A nanobody against a Fido domain protein

A cysteine, set among leucines and glutamates, marks this site on the Fido domain-containing protein of Aminipila luticellarii. All structures here are modeled, and every effect on binding is an estimate untested by experiment.

Target: MNENGAQNLHPILLAAYAHKRLVDIHPFTDGNGRTARLLMNLILINKGYCAVSIPPVLRHEYIEALQIAQSKVKPSVELFNQLIAECELEAQKDYLRMFRIS

Starting nanobody: DVQLVESGGGVVQPGGSLRLSCVASGYTDDFFIMGWYRQAPGKEREKVAHIYINGATTYADSAKGRFTISRDESKNTVYLQMNSLRPEDTAAYYCRAFSFGDKAFYWGQGTLVTVSS

Here is the predicted structure of the unmutated complex.
Amino acid sequence: MNENGAQNLHPILLAAYAHKRLVDIHPFTDGNGRTARLLMNLILINKGYCAVSIPPVLRHEYIEALQIAQSKVKPSVELFNQLIAECELEAQKDYLRMFRIS
Amino acid sequence: DVQLVESGGGVVQPGGSLRLSCVASGYTDDFFIMGWYRQAPGKEREKVAHIYINGATTYADSAKGRFTISRDESKNTVYLQMNSLRPEDTAAYYCRAFSFGDKAFYWGQGTLVTVSS
């Protein structure tokens, strides 16, 4: 997806895209993952979504999803996007349990 | 409770093939990840293959080109087709699955694969 297509993305996909692009510029060094997660969450919050946290138990799978998105052979962002979407869904469920009876 | 039950392990000669199966029960939602891990004597448990909810697969370098992970359409059974087996593939093989609802991984009890002449 080129830069022109990014402006029309669903907010979850936009947040994941920004995270991925930040990691692409400065991969795996000096807290880039932490900064990318903060940027992603800023985008989500600005769009009215819950902030997400990647479950610590999924740390290796999160890195794997990013490696697939950065692959020189068959790059695909679909797994990373799905991971972020699932995390957002769980955050919304937790929010509803905390403040509403569902 | 979630249960993962492996089967298909056994003794095979180098160059042989085995197909492992793992049947999941007791779950309420689809697993985001299912996969296979193995542990040889005296070594740490290591990833062999993952299959994700969207069908994407990943493999350890030692498995690429020889092993294939797949899943049935009901998504309750995952397979590992192991071809061109080598003595270093000798290990206990464990099924693993992750549930977002529980935010937890589940492990099977393992099935033993022995590759020897």

Numbering is sequential along each chain, not by an antibody scheme. Each variant is built on the incumbent, the best design so far, and compared with it.

The T58S+R96S+F98Y variant's predicted grip is far looser than the starting design's. In that design, CDR2 Thr58 hydrogen-bonds to target Glu64, while in CDR3 Arg96 pairs with target Glu61 and Phe98 rests on target Val57 and Leu58. The variant has no reliable placement, though Ser96 clearly cannot supply the positive charge.

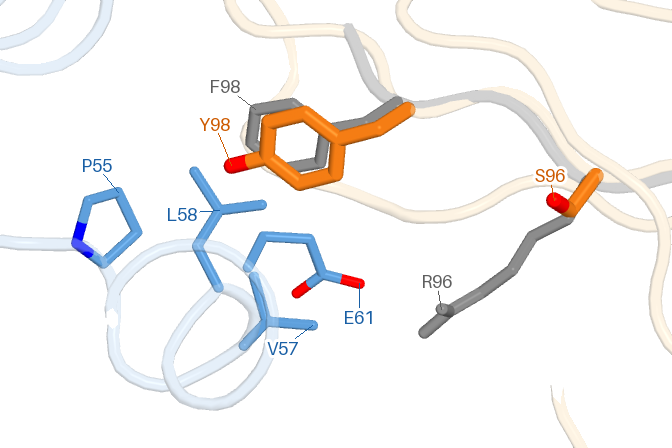
F98Y and R96S overlaid on the earlier pose near target Val57, Leu58 and Glu61, with old side chains gray, new ones orange and target residues blue. Only one of the repeated predictions is pictured each time, with dashes for its possible hydrogen bonds; the text goes by what most predictions agree on, which may be fewer bonds.

If Y52R+F100K+F105Y goes ahead, the incumbent is expected to remain much the better binder. CDR2 Tyr52 hydrogen-bonds to target Glu64 and touches Leu79. In CDR3, Phe100 spans target Pro55, Leu58, Leu83, Glu86, Cys87 and Glu90, and Phe105 covers Val57 and Leu58. The variant's pose is uncertain, but more polar side chains may suit these largely greasy spots poorly.

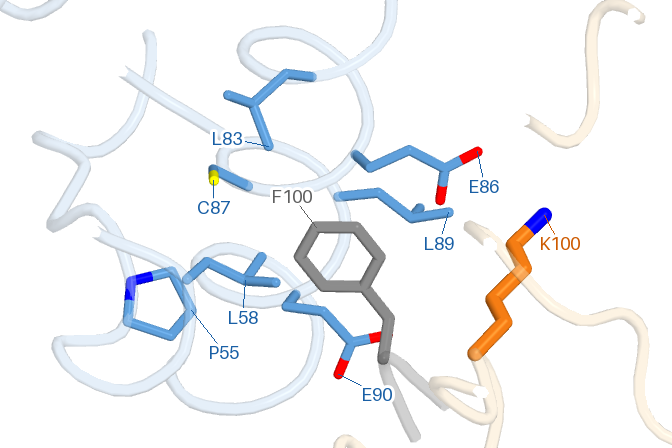
F100K overlaid on the earlier pose near target Leu58, Leu83 and Cys87.

With F32Y+T58I+F100V, the modeled binder may well bind far less avidly. CDR1 Phe32 lies against target Gln82, Leu83 and Glu86; tyrosine keeps Leu83 and hydrogen-bonds to the Leu79 backbone. Ile58 reaches target Ile68 but cannot hydrogen-bond to Glu64, and short Val100 meets only Glu86. The losses seem to outweigh the gains.

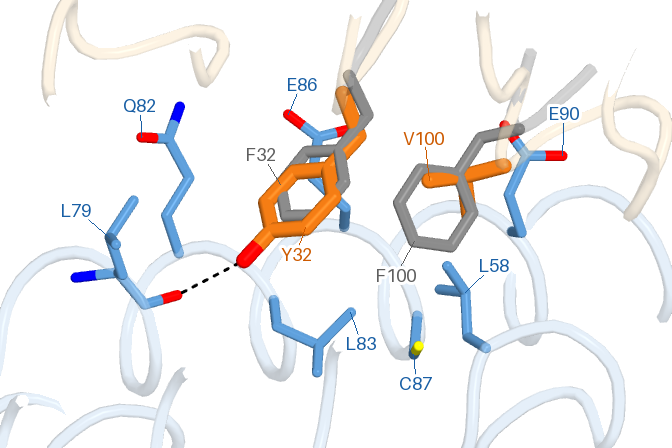
F100V and F32Y near target Leu79, Leu83 and Glu86.

Predicted affinity for F32I+F98K+G101L: a steep decline from the incumbent. Two rings disappear, a charge replaces the one facing target Val57 and Leu58, and flexible CDR3 Gly101, which grazes target Glu90, gains bulk. Without a dependable pose, the cause stays open.

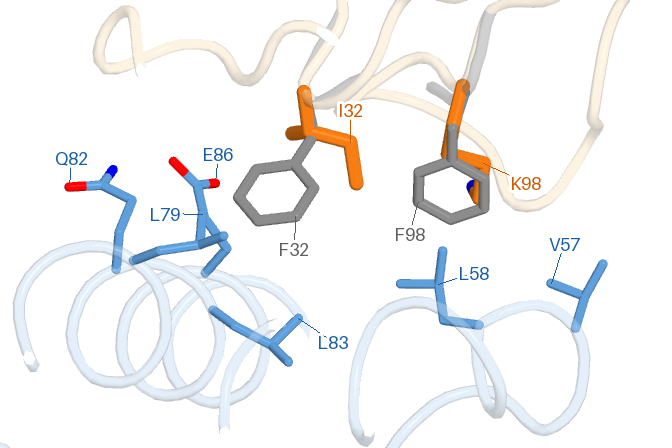
F32I and F98K overlaid on the earlier pose near target Val57, Leu58 and Leu83.

If you make N54V+F100K+F105N, computed binding drops sharply. CDR2 Asn54 only skims target Glu78 and Leu79, whereas valine meets Gln82. Lys100 forms a salt bridge with target Glu86, but leaves the hydrophobic patch and approaches the like charge of Lys93. Asn105 hardly reaches target Val57. The bridge apparently cannot repay the lost nonpolar contact.

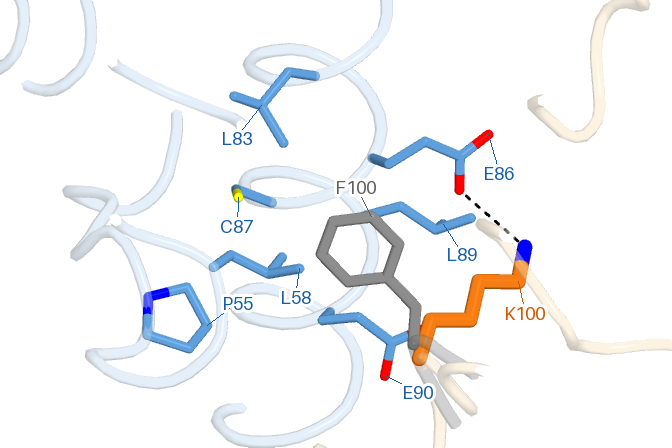
F100K near target Leu83, Glu86 and Glu90.

The Y52H+F100Y+F105Y variant's predicted hold is much weaker than the incumbent's. All three positions stay aromatic, yet no trustworthy pose emerges. Histidine may fall short of target Glu64, or the added hydroxyls may fit badly near Leu58.

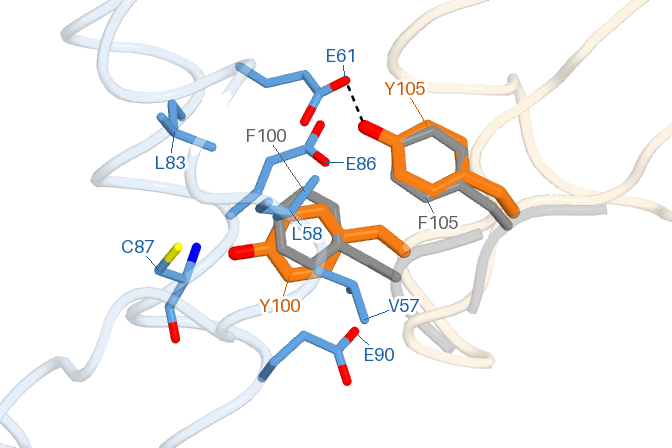
F100Y and F105Y near target Val57, Leu58 and Cys87.

If F32Y+T58A+F100V goes ahead, the incumbent is predicted to outperform it widely. This differs from the earlier Tyr32 and Val100 variant only at position 58, and now the placement is unreliable. Alanine offers neither threonine's hydroxyl for target Glu64 nor isoleucine's bulk.

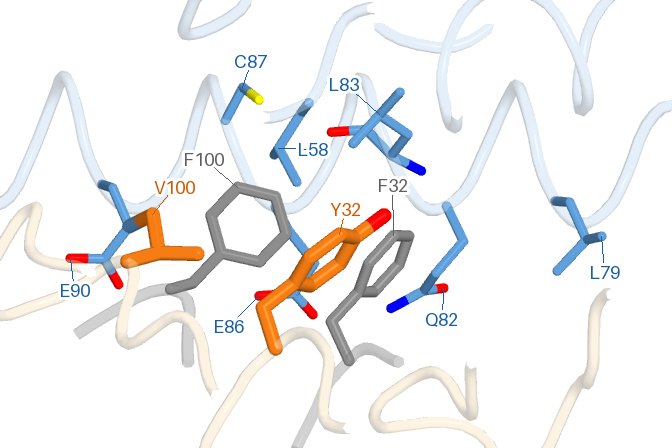
F32Y and F100V near target Gln82, Leu83 and Glu86.

With I53T+F100Y+K103Y, binding may well be far weaker, by prediction. CDR2 Ile53, which leans on target Gln82, shrinks, and CDR3 Lys103 loses the charge that pairs with target Asp94. Either could matter, as could the hydroxyl at 100, but the pose is too uncertain to tell.

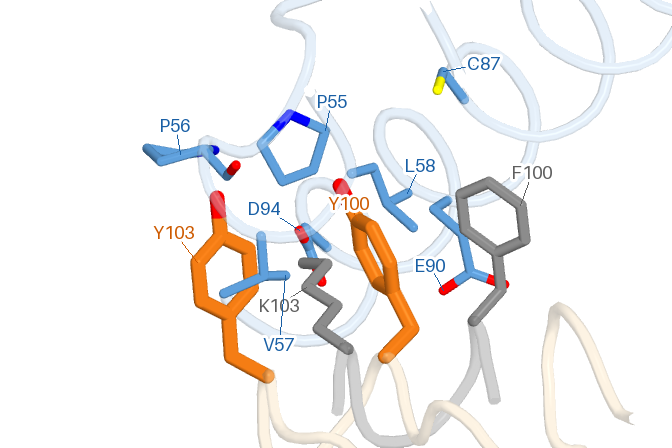
F100Y and K103Y near target Leu58, Glu90 and Asp94.

Computed affinity for N54L+F98W+F100D: far below the incumbent's. No convincing pose appears. Aspartate at 100 would face target Glu86 and Glu90, so repulsion is plausible, and tryptophan may crowd Val57 and Leu58.

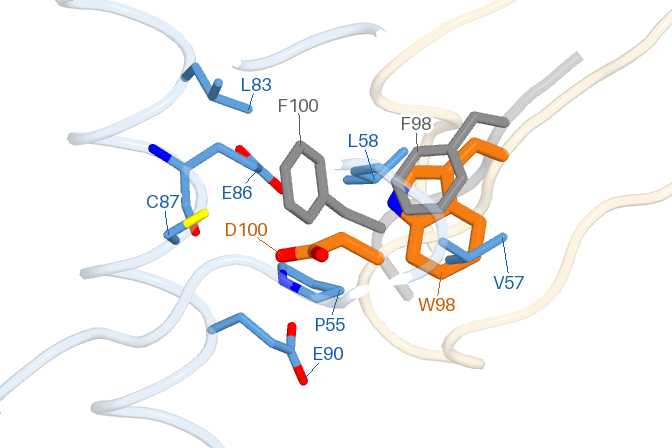
F100D and F98W near target Val57, Leu58, Glu86 and Glu90.

If you make N54F+F98M+F100I, predicted binding falls a long way. Phe54 meets target Gln82, but Met98 keeps only Leu58, and Ile100 only Leu58, Glu86 and Glu90. Binder Tyr52 and Thr58 lose their hydrogen bonds to target Glu64, and Ile53 leaves Gln82. Staying hydrophobic is evidently not enough.

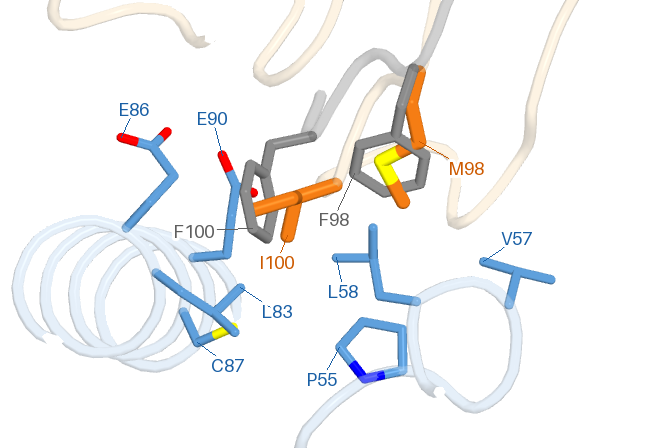
F100I and F98M near target Leu58, Glu86 and Glu90.

The Y52L+I53Y+F98Y variant's modeled grip is much looser. Leu52 has no hydroxyl for target Glu64, Tyr53 adds bulk by Gln82, and Tyr98 brings a polar tip to the ring facing Val57 and Leu58. The variant cannot be placed reliably, so these remain suspicions.

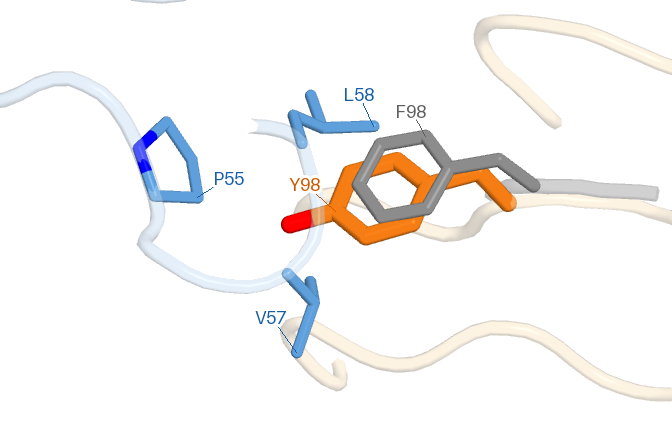
F98Y near target Pro55, Val57 and Leu58.

If F32L+N54V+F100R goes ahead, the incumbent is expected to stay far ahead. Both rings next to target Leu83 go, and the pose is again doubtful. Arginine might complement the nearby glutamates, but seems ill suited to the leucines between them.

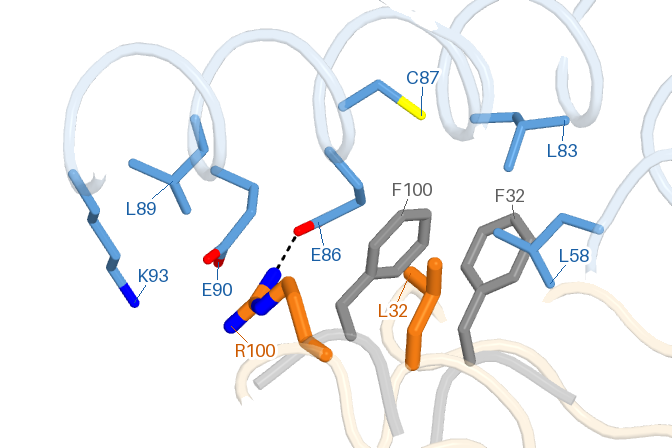
F100R and F32L near target Leu83, Glu86 and Lys93.

With I53R+N54R+K103R, the modeled binder may well bind more avidly. Arg53 trades contact with target Gln82 for a salt bridge to Glu86, and Arg54 takes over at Gln82. Arg103 keeps the bridge to target Asp94, though it nears target Arg97, and binder Tyr52 loses its hydrogen bond to Glu64. Added positive charge probably suits this acidic helix, although no change can be credited alone. All three carry forward in the new incumbent.

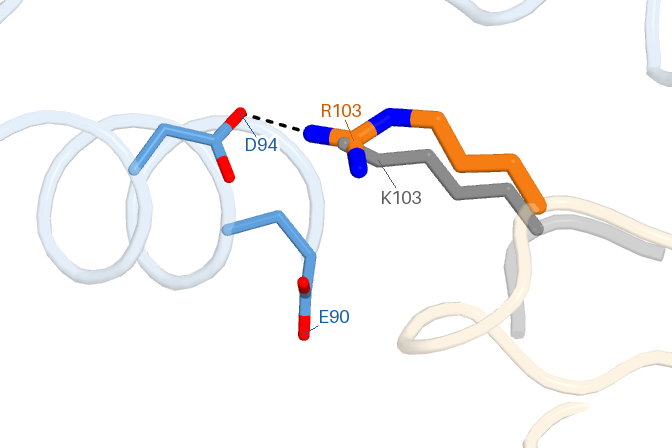
K103R near target Glu90 and Asp94.

Predicted affinity for A56L+F100M+G101S: an improvement over the incumbent. CDR2 Ala56 only brushes target Leu79, whereas leucine settles against Glu78 and Leu79. Met100 touches just target Glu86 and Glu90, Ser101 still grazes Glu90, and binder Arg103 is no longer close to target Arg97. The new packing and eased repulsion may offset the lost ring, which proves dispensable in this combination. This variant becomes the incumbent.

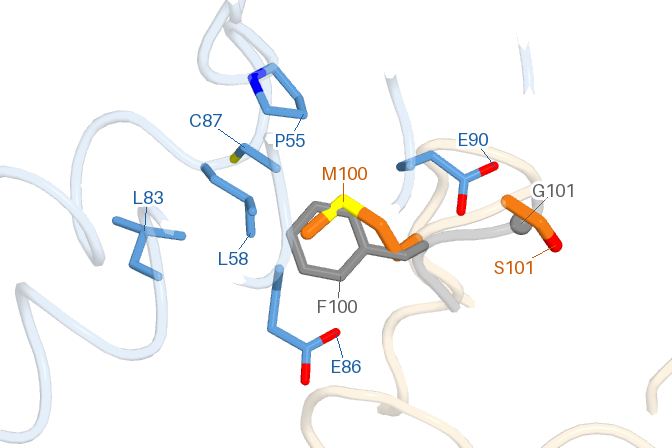
F100M and G101S near target Glu86 and Glu90.

If you make I33V+L56I+F98L, computed binding goes down. In CDR1, Val33 meets target Glu61 more fully than Ile33 does, while Ile56 and Leu98 keep their predecessors' partners. Binder Phe105 loses target Leu58 as Phe32 gains it, and binder His50 shifts from Glu61 to a hydrogen bond with Glu64 as Tyr52 reaches Glu61. These exchanges do not clearly explain the decline.

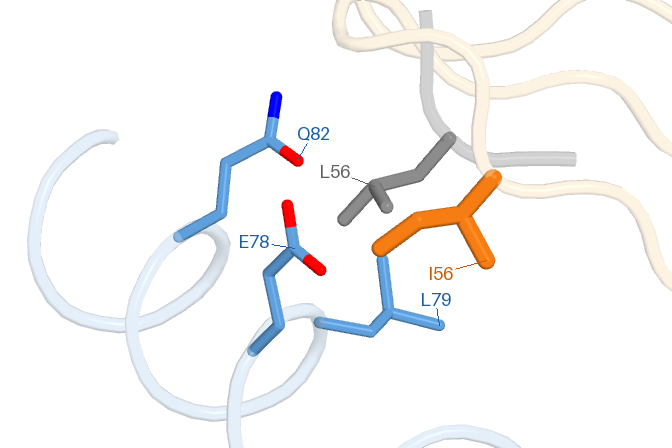
L56I near target Glu78, Leu79 and Gln82.

The F32N+L56F+F105K variant's predicted grip is far looser than the incumbent's. Asn32 hydrogen-bonds to target Glu86 but gives up Gln82 and Leu83. Lys105 stays on target Val57 and bonds to its backbone, but loses Leu58. Phe56 adds target Ile68, binder Met100 gains Leu58 and Cys87, and binder Ile33 gains Glu61. These additions apparently cannot replace the rings at 32 and 105.

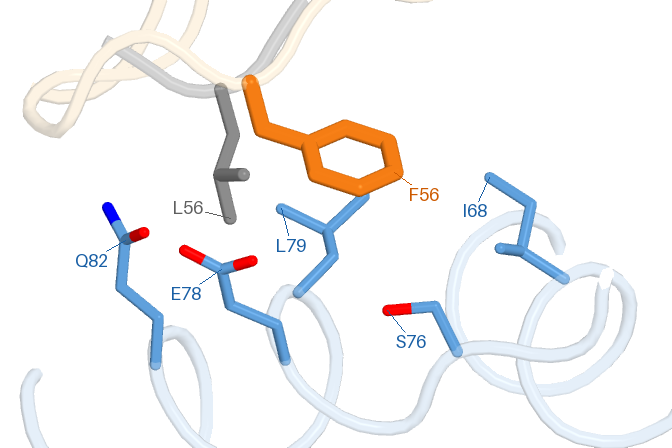
L56F near target Ile68, Glu78 and Leu79.

The best design overall carries I53R+N54R+A56L+F100M+G101S+K103R. It is predicted to bind far better than the start, with a confidently modeled interface.

Final nanobody: DVQLVESGGGVVQPGGSLRLSCVASGYTDDFFIMGWYRQAPGKEREKVAHIYRRGLTTYADSAKGRFTISRDESKNTVYLQMNSLRPEDTAAYYCRAFSMSDRAFYWGQGTLVTVSS

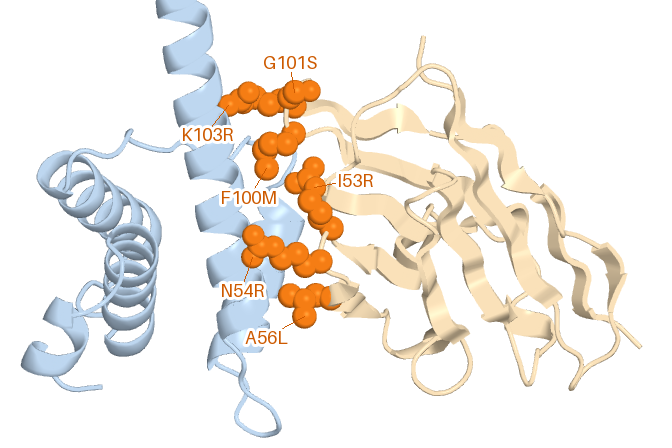
The whole final complex, target pale blue and binder pale orange, with side chains that differ from the start as orange spheres.

The predictions favor a hydrophobic center with positive charges around it, though every lesson comes from grouped changes. They favor keeping binder Phe32 against target Gln82, Leu83 and Glu86, and Phe98 and Phe105 over Val57 and Leu58. Every variant replacing one of these rings fares worse, as does every one replacing Tyr52, by target Leu79, or Thr58, by Glu64. Position 56 accommodates leucine against target Glu78 and Leu79, and position 100 accommodates phenylalanine or, in the final combination, methionine.

Around that center, the favored design pairs binder Lys47 in the framework with target Glu64, Arg53 with Glu86, and Arg103 with Glu90 and Asp94. Binder Arg54 lies against target Gln82, and His50 against Glu61. The predictions argue against charged, β-branched or tyrosine side chains at 100, and against trading the rings at 32, 98 and 105 for polar groups, even when a new hydrogen bond results.